# Side-chain substitutions in an antibody Fv directed at the thioesterase PaaI

The surface covered by the binder on acyl-coenzyme A thioesterase PaaI from Pelotomaculum consisted mainly of two loops, one containing asparagines and a glycine, the other a pair of prolines. Beside them lay two helical aspartates.

Target sequence: MPDMEKIKEKISTDPFASMLGVRFDELGEGYVKLSMQVRDDMLNFNGSMHGGVIFSFADIAFSAASNSHGTVAVALHADITYLKAVPPGSTLIATGVEKNRTRRTGLYSINIDDADGNHIAVFQGVVYRMDQPLF

Starting Fv: VH: EVQLQQSGPELVKPGASVKISCKASGYTFTLYAMNWVKQSHGKNLEWIGLIYVKWGLTRYNQKFKGKATLTVDKSSRTAYMELLSLTSEDSAVYYCARVDYAKLASDVWGAGTTVTVSS VL: DIQMTQTTSSLSASLGDRVTISCRASQDVGNYLHWYQQKPDGTVNLLIFYAKNLHSGVPSRFSGSGSGTDYSLTISNLEQEDIATYFCQQTYNSPRTFGGGTKLEIK

Predicted structure:
Amino acid sequence: MPDMEKIKEKISTDPFASMLGVRFDELGEGYVKLSMQVRDDMLNFNGSMHGGVIFSFADIAFSAASNSHGTVAVALHADITYLKAVPPGSTLIATGVEKNRTRRTGLYSINIDDADGNHIAVFQGVVYRMDQPLF
Amino acid sequence: EVQLQQSGPELVKPGASVKISCKASGYTFTLYAMNWVKQSHGKNLEWIGLIYVKWGLTRYNQKFKGKATLTVDKSSRTAYMELLSLTSEDSAVYYCARVDYAKLASDVWGAGTTVTVSS
Amino acid sequence: DIQMTQTTSSLSASLGDRVTISCRASQDVGNYLHWYQQKPDGTVNLLIFYAKNLHSGVPSRFSGSGSGTDYSLTISNLEQEDIATYFCQQTYNSPRTFGGGTKLEIK
Repeated sequence: MPDMEKIKEKISTDPFASMLGVRFDELGEGYVKLSMQVRDDMLNFNGSMHGGVIFSFADIAFSAASNSHGTVAVALHADITYLKAVPPGSTLIATGVEKNRTRRTGLYSINIDDADGNHIAVFQGVVYRMDQPLF
Repeated sequence: EVQLQQSGPELVKPGASVKISCKASGYTFTLYAMNWVKQSHGKNLEWIGLIYVKWGLTRYNQKFKGKATLTVDKSSRTAYMELLSLTSEDSAVYYCARVDYAKLASDVWGAGTTVTVSS
Repeated sequence: DIQMTQTTSSLSASLGDRVTISCRASQDVGNYLHWYQQKPDGTVNLLIFYAKNLHSGVPSRFSGSGSGTDYSLTISNLEQEDIATYFCQQTYNSPRTFGGGTKLEIK
């Protein structure tokens, strides 16, 4: 794990994750756990957390997990299924795990839950791995 | 015609409590939040707190925790604020005002409820 | 708490004048800044939301400007109905504080 601190440092300087207030709680090879708070400026017009923000949170987890090997990985495909509406002030937790990895591809599953253990969304993504070091 | 109809004036003694109502009409009650605002002596506006009607969740100004309690009754489309342990400093006009999530601003206000605390 | 300061507590102007009312926040409020008009009878109307956006039905003689910590409401071509007290409010942080108000009178 000689480069894990460098990988985490680079990933945690993501200005989009910073803008959303995302915390990087755990990061390992092909694995990530993130958290964030739901703010009022993240609500849709019905007063629930905007699905676009939930997708963005999952995508940050997907990016972190897929780049955790120190090789540049870029998204090819992502989909999300929304399971439950989220009120303001909730804490969301994203747990990302690698399901499969080849030389050129990676498959990742991201679960979004709240602090009470409710299932909020499920996300699946595929990356293309580009034989390039992250740093 | 969006309207917020507040209950009438209250004259109460120190130490008592009062419950002010705010009945909403002309819009879908659960799609907005409700602010409560205190105005002392026709001057300063103080934010008391809000209730997210859909969720029944409240956020309070720390100054009013223990003083004010915000609730809603979705079936009657009515928001309530209860003020406890009244003192002369609680004499004011109290407004309900709906919050549009798109603006994060209060776009419709009630006419206000005057609370007078006198011995 | 974010303090909202309206240093001018009252202002006297003539019909047809242009006036500017200032509001200063104790920290950056990210343009989550709104303006309200309170008529003498107590009626409160939203004028401007997000610093610069005119609320539906508000006359175009009202405009908002500013960013960061410094915001202004401008009323051009004053009319008799503009006699009111004007409040700013930030909704960036809890508590969602108001300015102290600026009372506008027409002489």

Residues were numbered sequentially along each chain, not by an antibody scheme. Binder residues are marked VH or VL, and unmarked numbered residues belong to the target. All structures, and all judgements of whether binding rose, fell or held, were computed rather than measured.

Initially, VH Tyr52 and VL Arg96 engaged Asp40, and VL Tyr32 hydrogen-bonded to Asp41. VH Leu31, VH Lys54 and VH Tyr101 met the loop from Leu43 to Ser48, VH Leu57 rested on Pro87, and VH Trp55 spanned both loops.

## 1. VH Tyr52Phe

Against the target, the VH Tyr52Phe variant was predicted to perform worse than the running best, then the starting design. This CDR-H2 tyrosine had hydrogen-bonded to Asp40 and lain against both Asp40 and Pro88. With phenylalanine, the Fv could not be placed reliably, suggesting that the hydroxyl mattered in this background. The substitution was dropped.

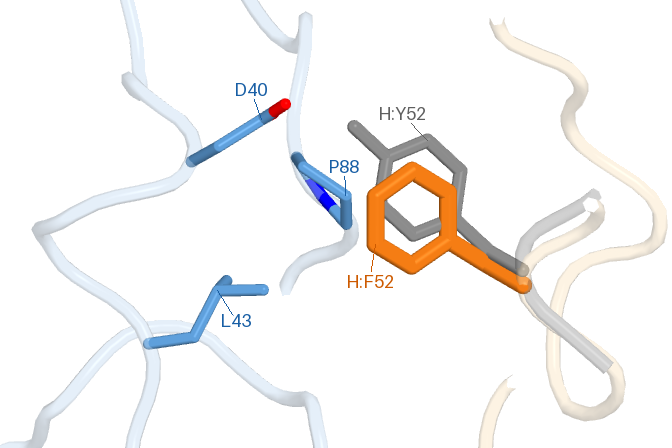
VH Tyr52Phe, with the old side chain gray, the new one orange, and target Asp40, Leu43 and Pro88 blue. Here and below, any dashes link polar atoms that lie close in one sampled model; only those that persist from model to model count as bonds in the text.

## 2. VL Ser94Tyr

Carrying VL Ser94Tyr, the binder was essentially unchanged in predicted binding. The CDR-L3 serine had made no lasting contact, whereas the longer tyrosine hydrogen-bonded to Asp40. VH Leu104 also gained packing against Asp40, and VL Tyr32 against Asp41. These additions brought no evident benefit, and the starting design stood.

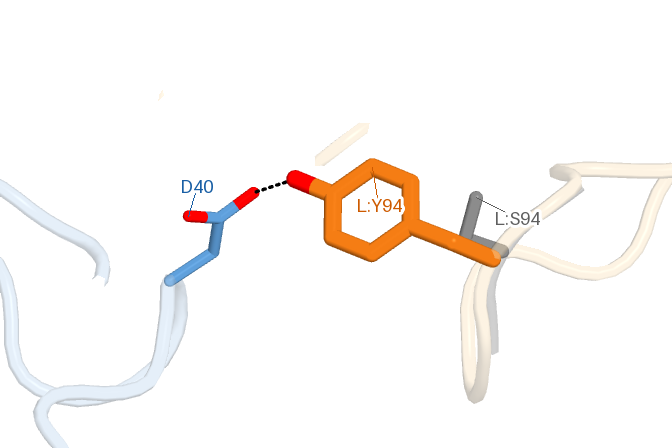
VL Ser94Tyr beside target Asp40.

## 3. VH Tyr52Ser, VH Arg59His, VH Tyr101Met and VL Tyr32Ser

Following these four substitutions, the binder was expected to bind far more weakly. Three interface tyrosines disappeared together: two had hydrogen-bonded to the aspartates, and VH Tyr101 had covered Leu43, Asn46 and Gly47. VH Arg59 had only grazed Pro88 and Gly89. No dependable complex emerged, plausibly because so much aromatic and polar contact was removed, but no single substitution could be blamed. None was kept.

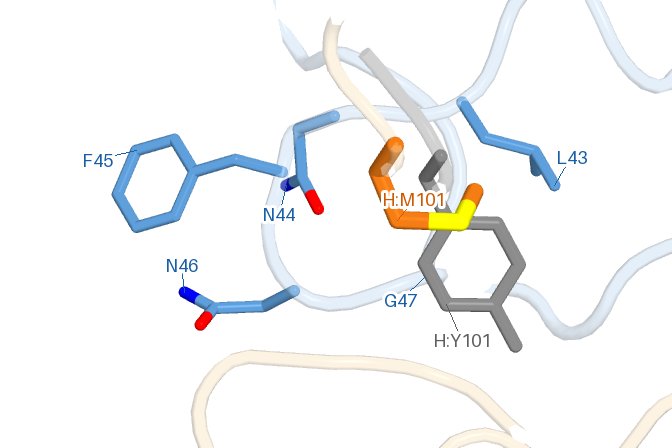
VH Tyr101Met against the target loop from Leu43 to Gly47.

## 4. VH Tyr52Phe, VH Lys54Phe, VH Val99Ile and VL Ser94Tyr

Computed binding under this combination was improved, and the candidate became the running best. VH Phe52 still lay against Pro88, while VL Tyr94 now supplied a hydrogen bond to Asp40. Ser48 lost its hydrogen bond from VH Lys54 and its packing with VH Trp55. Neither VH Phe54 nor VH Ile99 touched the target consistently.

VL Tyr94 may have compensated for the hydroxyl removed from VH position 52, serving the same carboxylate from the other chain. That would explain why phenylalanine was now tolerated, although the gain itself could not be assigned to one substitution.

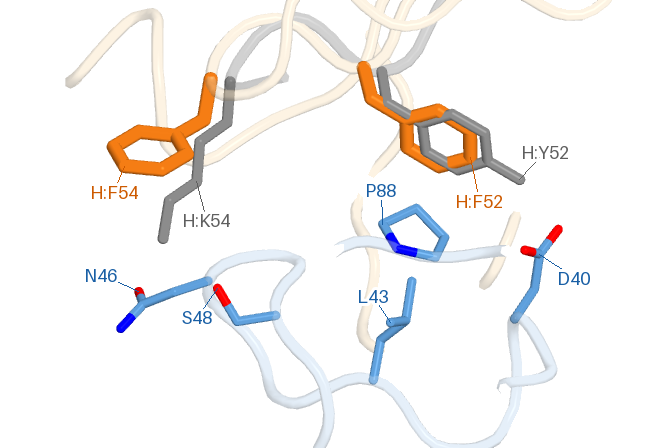
VH Tyr52Phe and VH Lys54Phe with target Asp40, Leu43, Asn46, Ser48 and Pro88.

## 5. VH Leu104Met

Modelling indicated that VH Leu104Met strengthened the interface, and it was carried forward. Both side chains at this CDR-H3 position merely brushed Asp40, and VH Trp55 lost its packing against Pro88. Flexible, unbranched methionine may have fitted more easily, but the contacts did not explain the gain.

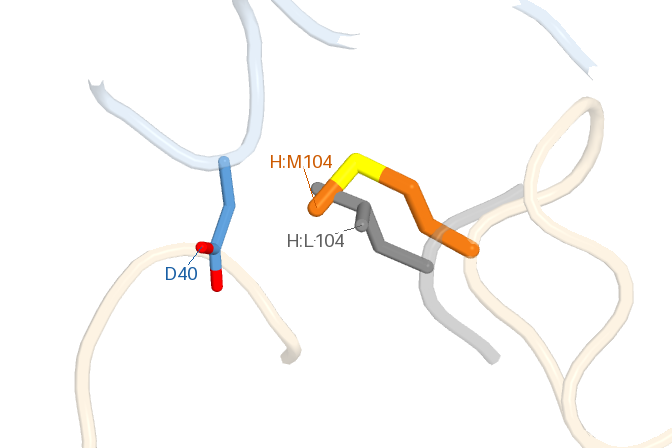
VH Leu104Met near target Asp40.

## 6. VH Tyr101Ser

The VH Tyr101Ser variant was predicted to perform far worse than the running best. This CDR-H3 tyrosine had lain across Leu43, Phe45, Asn46 and Gly47, and without it no trustworthy binding geometry was found. Serine retains a hydroxyl but probably could not cover the loop as tyrosine had. Tyrosine was retained.

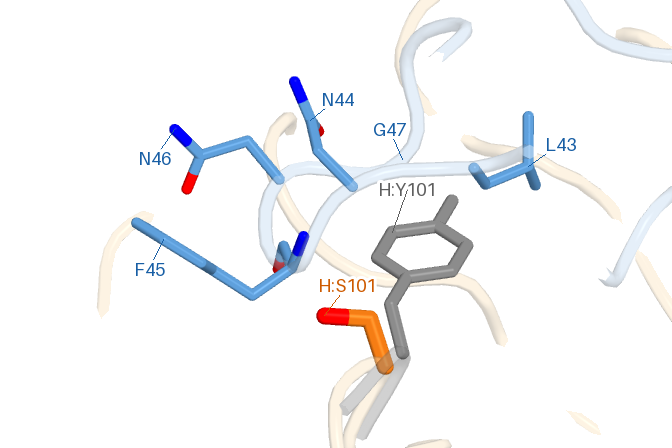
VH Tyr101Ser laid onto the earlier design's pose, beside target Leu43 to Gly47.

## 7. VH Val53Ile

With VH Val53Ile, the binder roughly matched the running best in modelled binding. Neither residue at this CDR-H2 position made persistent target contact, so the extra methylene presumably had little to act on. The substitution was not adopted.

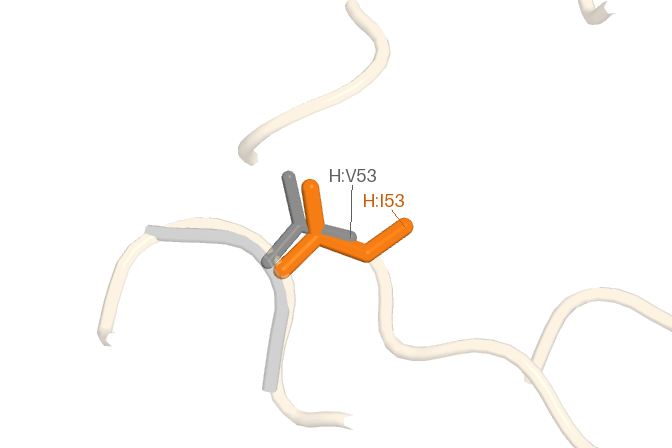
VH Val53Ile, with no target residue near enough to be drawn.

## 8. VL Tyr32His

After VL Tyr32His, the binder was expected to bind more weakly. The CDR-L1 tyrosine had rested against Asp41, whereas the smaller, more polar histidine ring held no steady contact. That loss accompanied the decline without necessarily causing it, and the candidate was set aside.

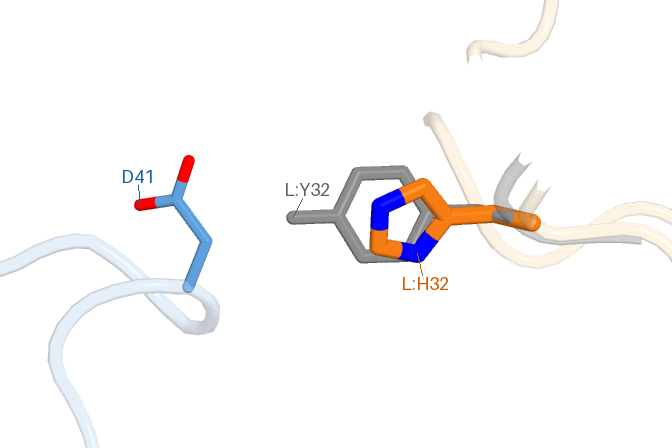
VL Tyr32His beside target Asp41.

## 9. VL Tyr94Arg

Predicted binding under VL Tyr94Arg was impaired. Tyrosine had both hydrogen-bonded to Asp40 and packed against it, while arginine formed a salt bridge instead. Because VL Arg96 already paired with that carboxylate, a second positive charge may not have repaid the costs of desolvation and mutual repulsion. Tyrosine stayed.

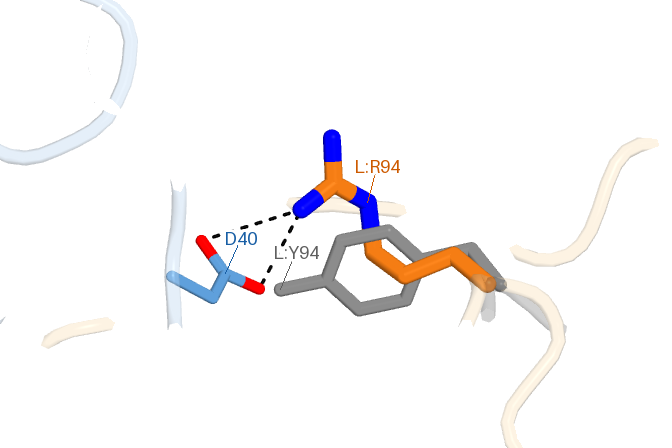
VL Tyr94Arg beside target Asp40.

## 10. VL Tyr32Thr

Modelling suggested that VL Tyr32Thr left the interface about as strong as before. Threonine, like histidine, gave up the packing against Asp41, so that contact appeared dispensable. The contacts did not reveal why the two replacements fared differently. The running best was unchanged.

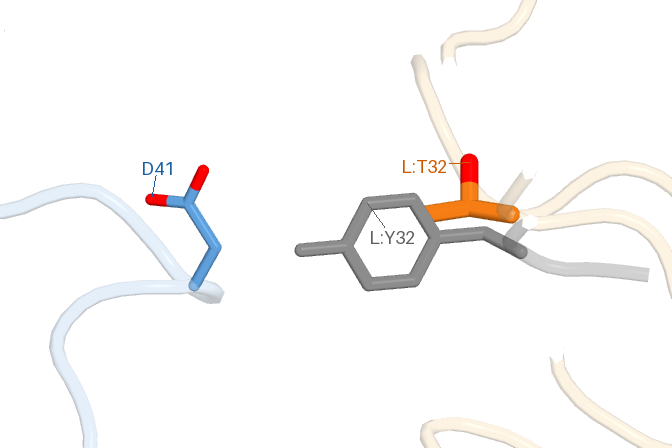
VL Tyr32Thr beside target Asp41.

## 11. VH Phe52Arg, VH Arg59Ala, VH Tyr101Phe and VL Tyr32Val

This candidate was computed to perform far worse than the running best. The replaced residues had contacted Pro88, the Leu43 to Gly47 stretch and Asp41, with VH Arg59 at the margin, and the variant could not be positioned with confidence. Introducing a charge beside Pro88 or removing the VH Tyr101 hydroxyl might have contributed, but the effects were inseparable. All four were discarded.

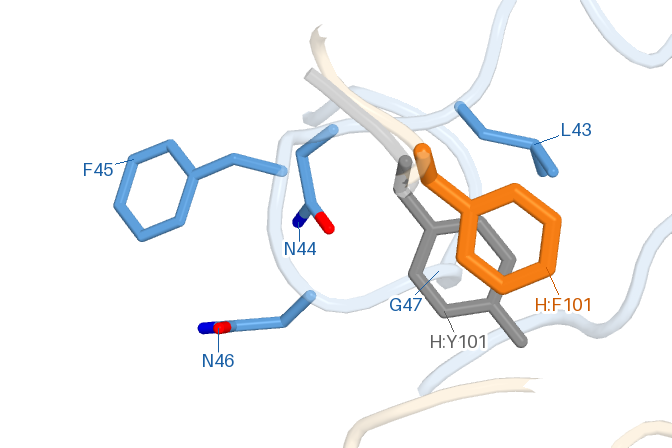
VH Tyr101Phe superimposed on the earlier design's pose, with target Leu43 to Gly47.

## 12. VH Leu57Asn, VH Arg59Ile, VH Tyr101Leu and VL Tyr32Asp

Carrying these substitutions, the binder was severely impaired in predicted binding. VH Leu57 had covered Pro87 and VH Tyr101 the neighbouring loop; their replacements yielded no credible complex. Lost packing and repulsion between VL Asp32 and target Asp41 were both possible causes. The candidate was not retained.

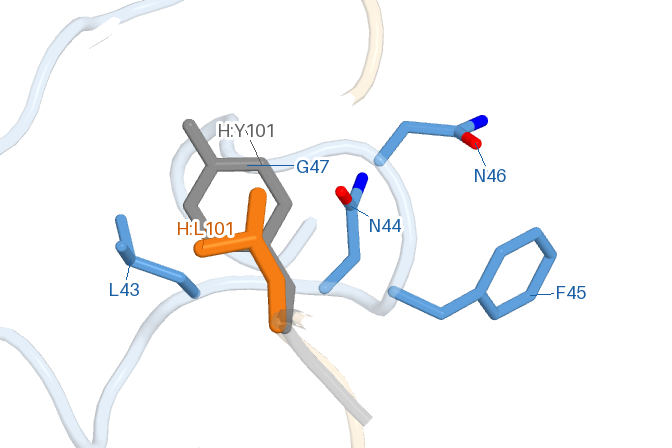
VH Tyr101Leu overlaid on the earlier design's pose, with target Leu43 to Gly47.

## 13. VH Trp55Gly

Following VH Trp55Gly, the binder was expected to bind much more weakly. The CDR-H2 tryptophan had hydrogen-bonded to the Gly47 backbone while lying against Ala85, Val86 and Pro87. Glycine left the binding mode uncertain, probably because the indole had bridged the two loops, although added backbone flexibility may also have mattered. Tryptophan was kept.

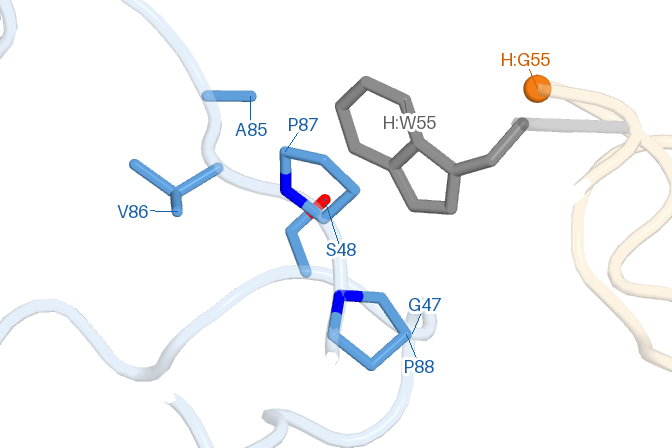
VH Trp55Gly laid onto the earlier design's pose, with target Gly47, Ser48 and Ala85 to Pro88.

## 14. VH Gly56Asp, VH Leu57Lys, VL Tyr92Lys and VL Arg96Lys

Modelled binding under these substitutions was improved, and all four entered the running best. VH Lys57 exchanged leucine's packing against Pro87 for a hydrogen bond to the Pro88 backbone, whose carbonyl suits a long, flexible donor. VL Lys96 preserved the salt bridge to Asp40, and VH Trp55 regained contact with Ser48. VH position 56 and VL position 92 made no stable target contact before or after. The new hydrogen bond may have helped, but its contribution was not isolated.

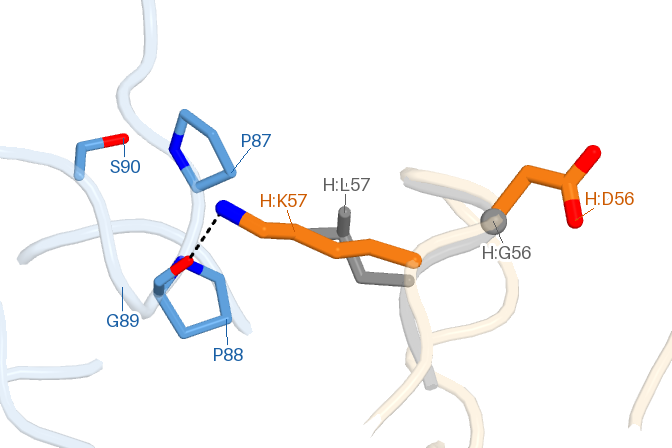
VH Leu57Lys and VH Gly56Asp with target Pro87, Pro88, Gly89 and Ser90.

## The resulting design and the target's preferences

Candidate 14 was the best overall, with a confidently modelled interface and far better predicted binding than the start. It combined the substitutions of candidates 4, 5 and 14.

Final Fv: VH: EVQLQQSGPELVKPGASVKISCKASGYTFTLYAMNWVKQSHGKNLEWIGLIFVFWDKTRYNQKFKGKATLTVDKSSRTAYMELLSLTSEDSAVYYCARIDYAKMASDVWGAGTTVTVSS VL: DIQMTQTTSSLSASLGDRVTISCRASQDVGNYLHWYQQKPDGTVNLLIFYAKNLHSGVPSRFSGSGSGTDYSLTISNLEQEDIATYFCQQTKNYPKTFGGGTKLEIK

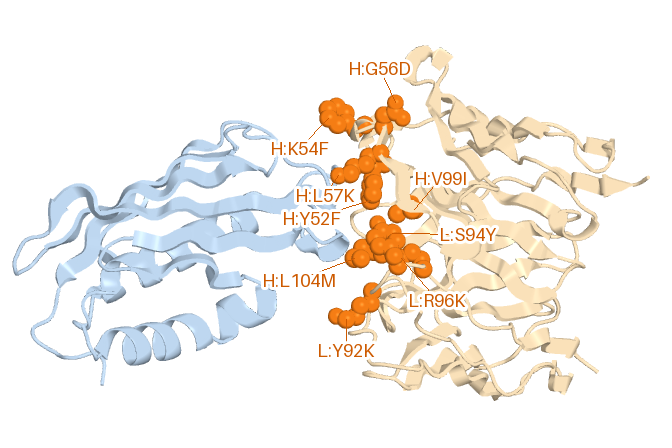
The final complex, with the target pale blue, the binder pale orange and side chains differing from the start as orange spheres.

The predictions favored large aromatic side chains over the target's loops: tryptophan at VH 55 to bridge them, and tyrosine at VH 101 along Leu43 to Gly47. At Asp40 they favored one positive charge, from VL 96, together with a tyrosine hydroxyl from VL 94 or VH 52. Methionine was preferred to leucine at VH 104, where it finally packed against both aspartates. Near Pro88, VH Phe52 and VH Lys57 were supported only within combinations.

The predictions argued against stripping either aromatic anchor to a small residue, leaving Asp40 without a tyrosine partner, or offering it a second arginine from VL 94. Beside Asp41, they accepted tyrosine or threonine at VL 32 but disfavored histidine.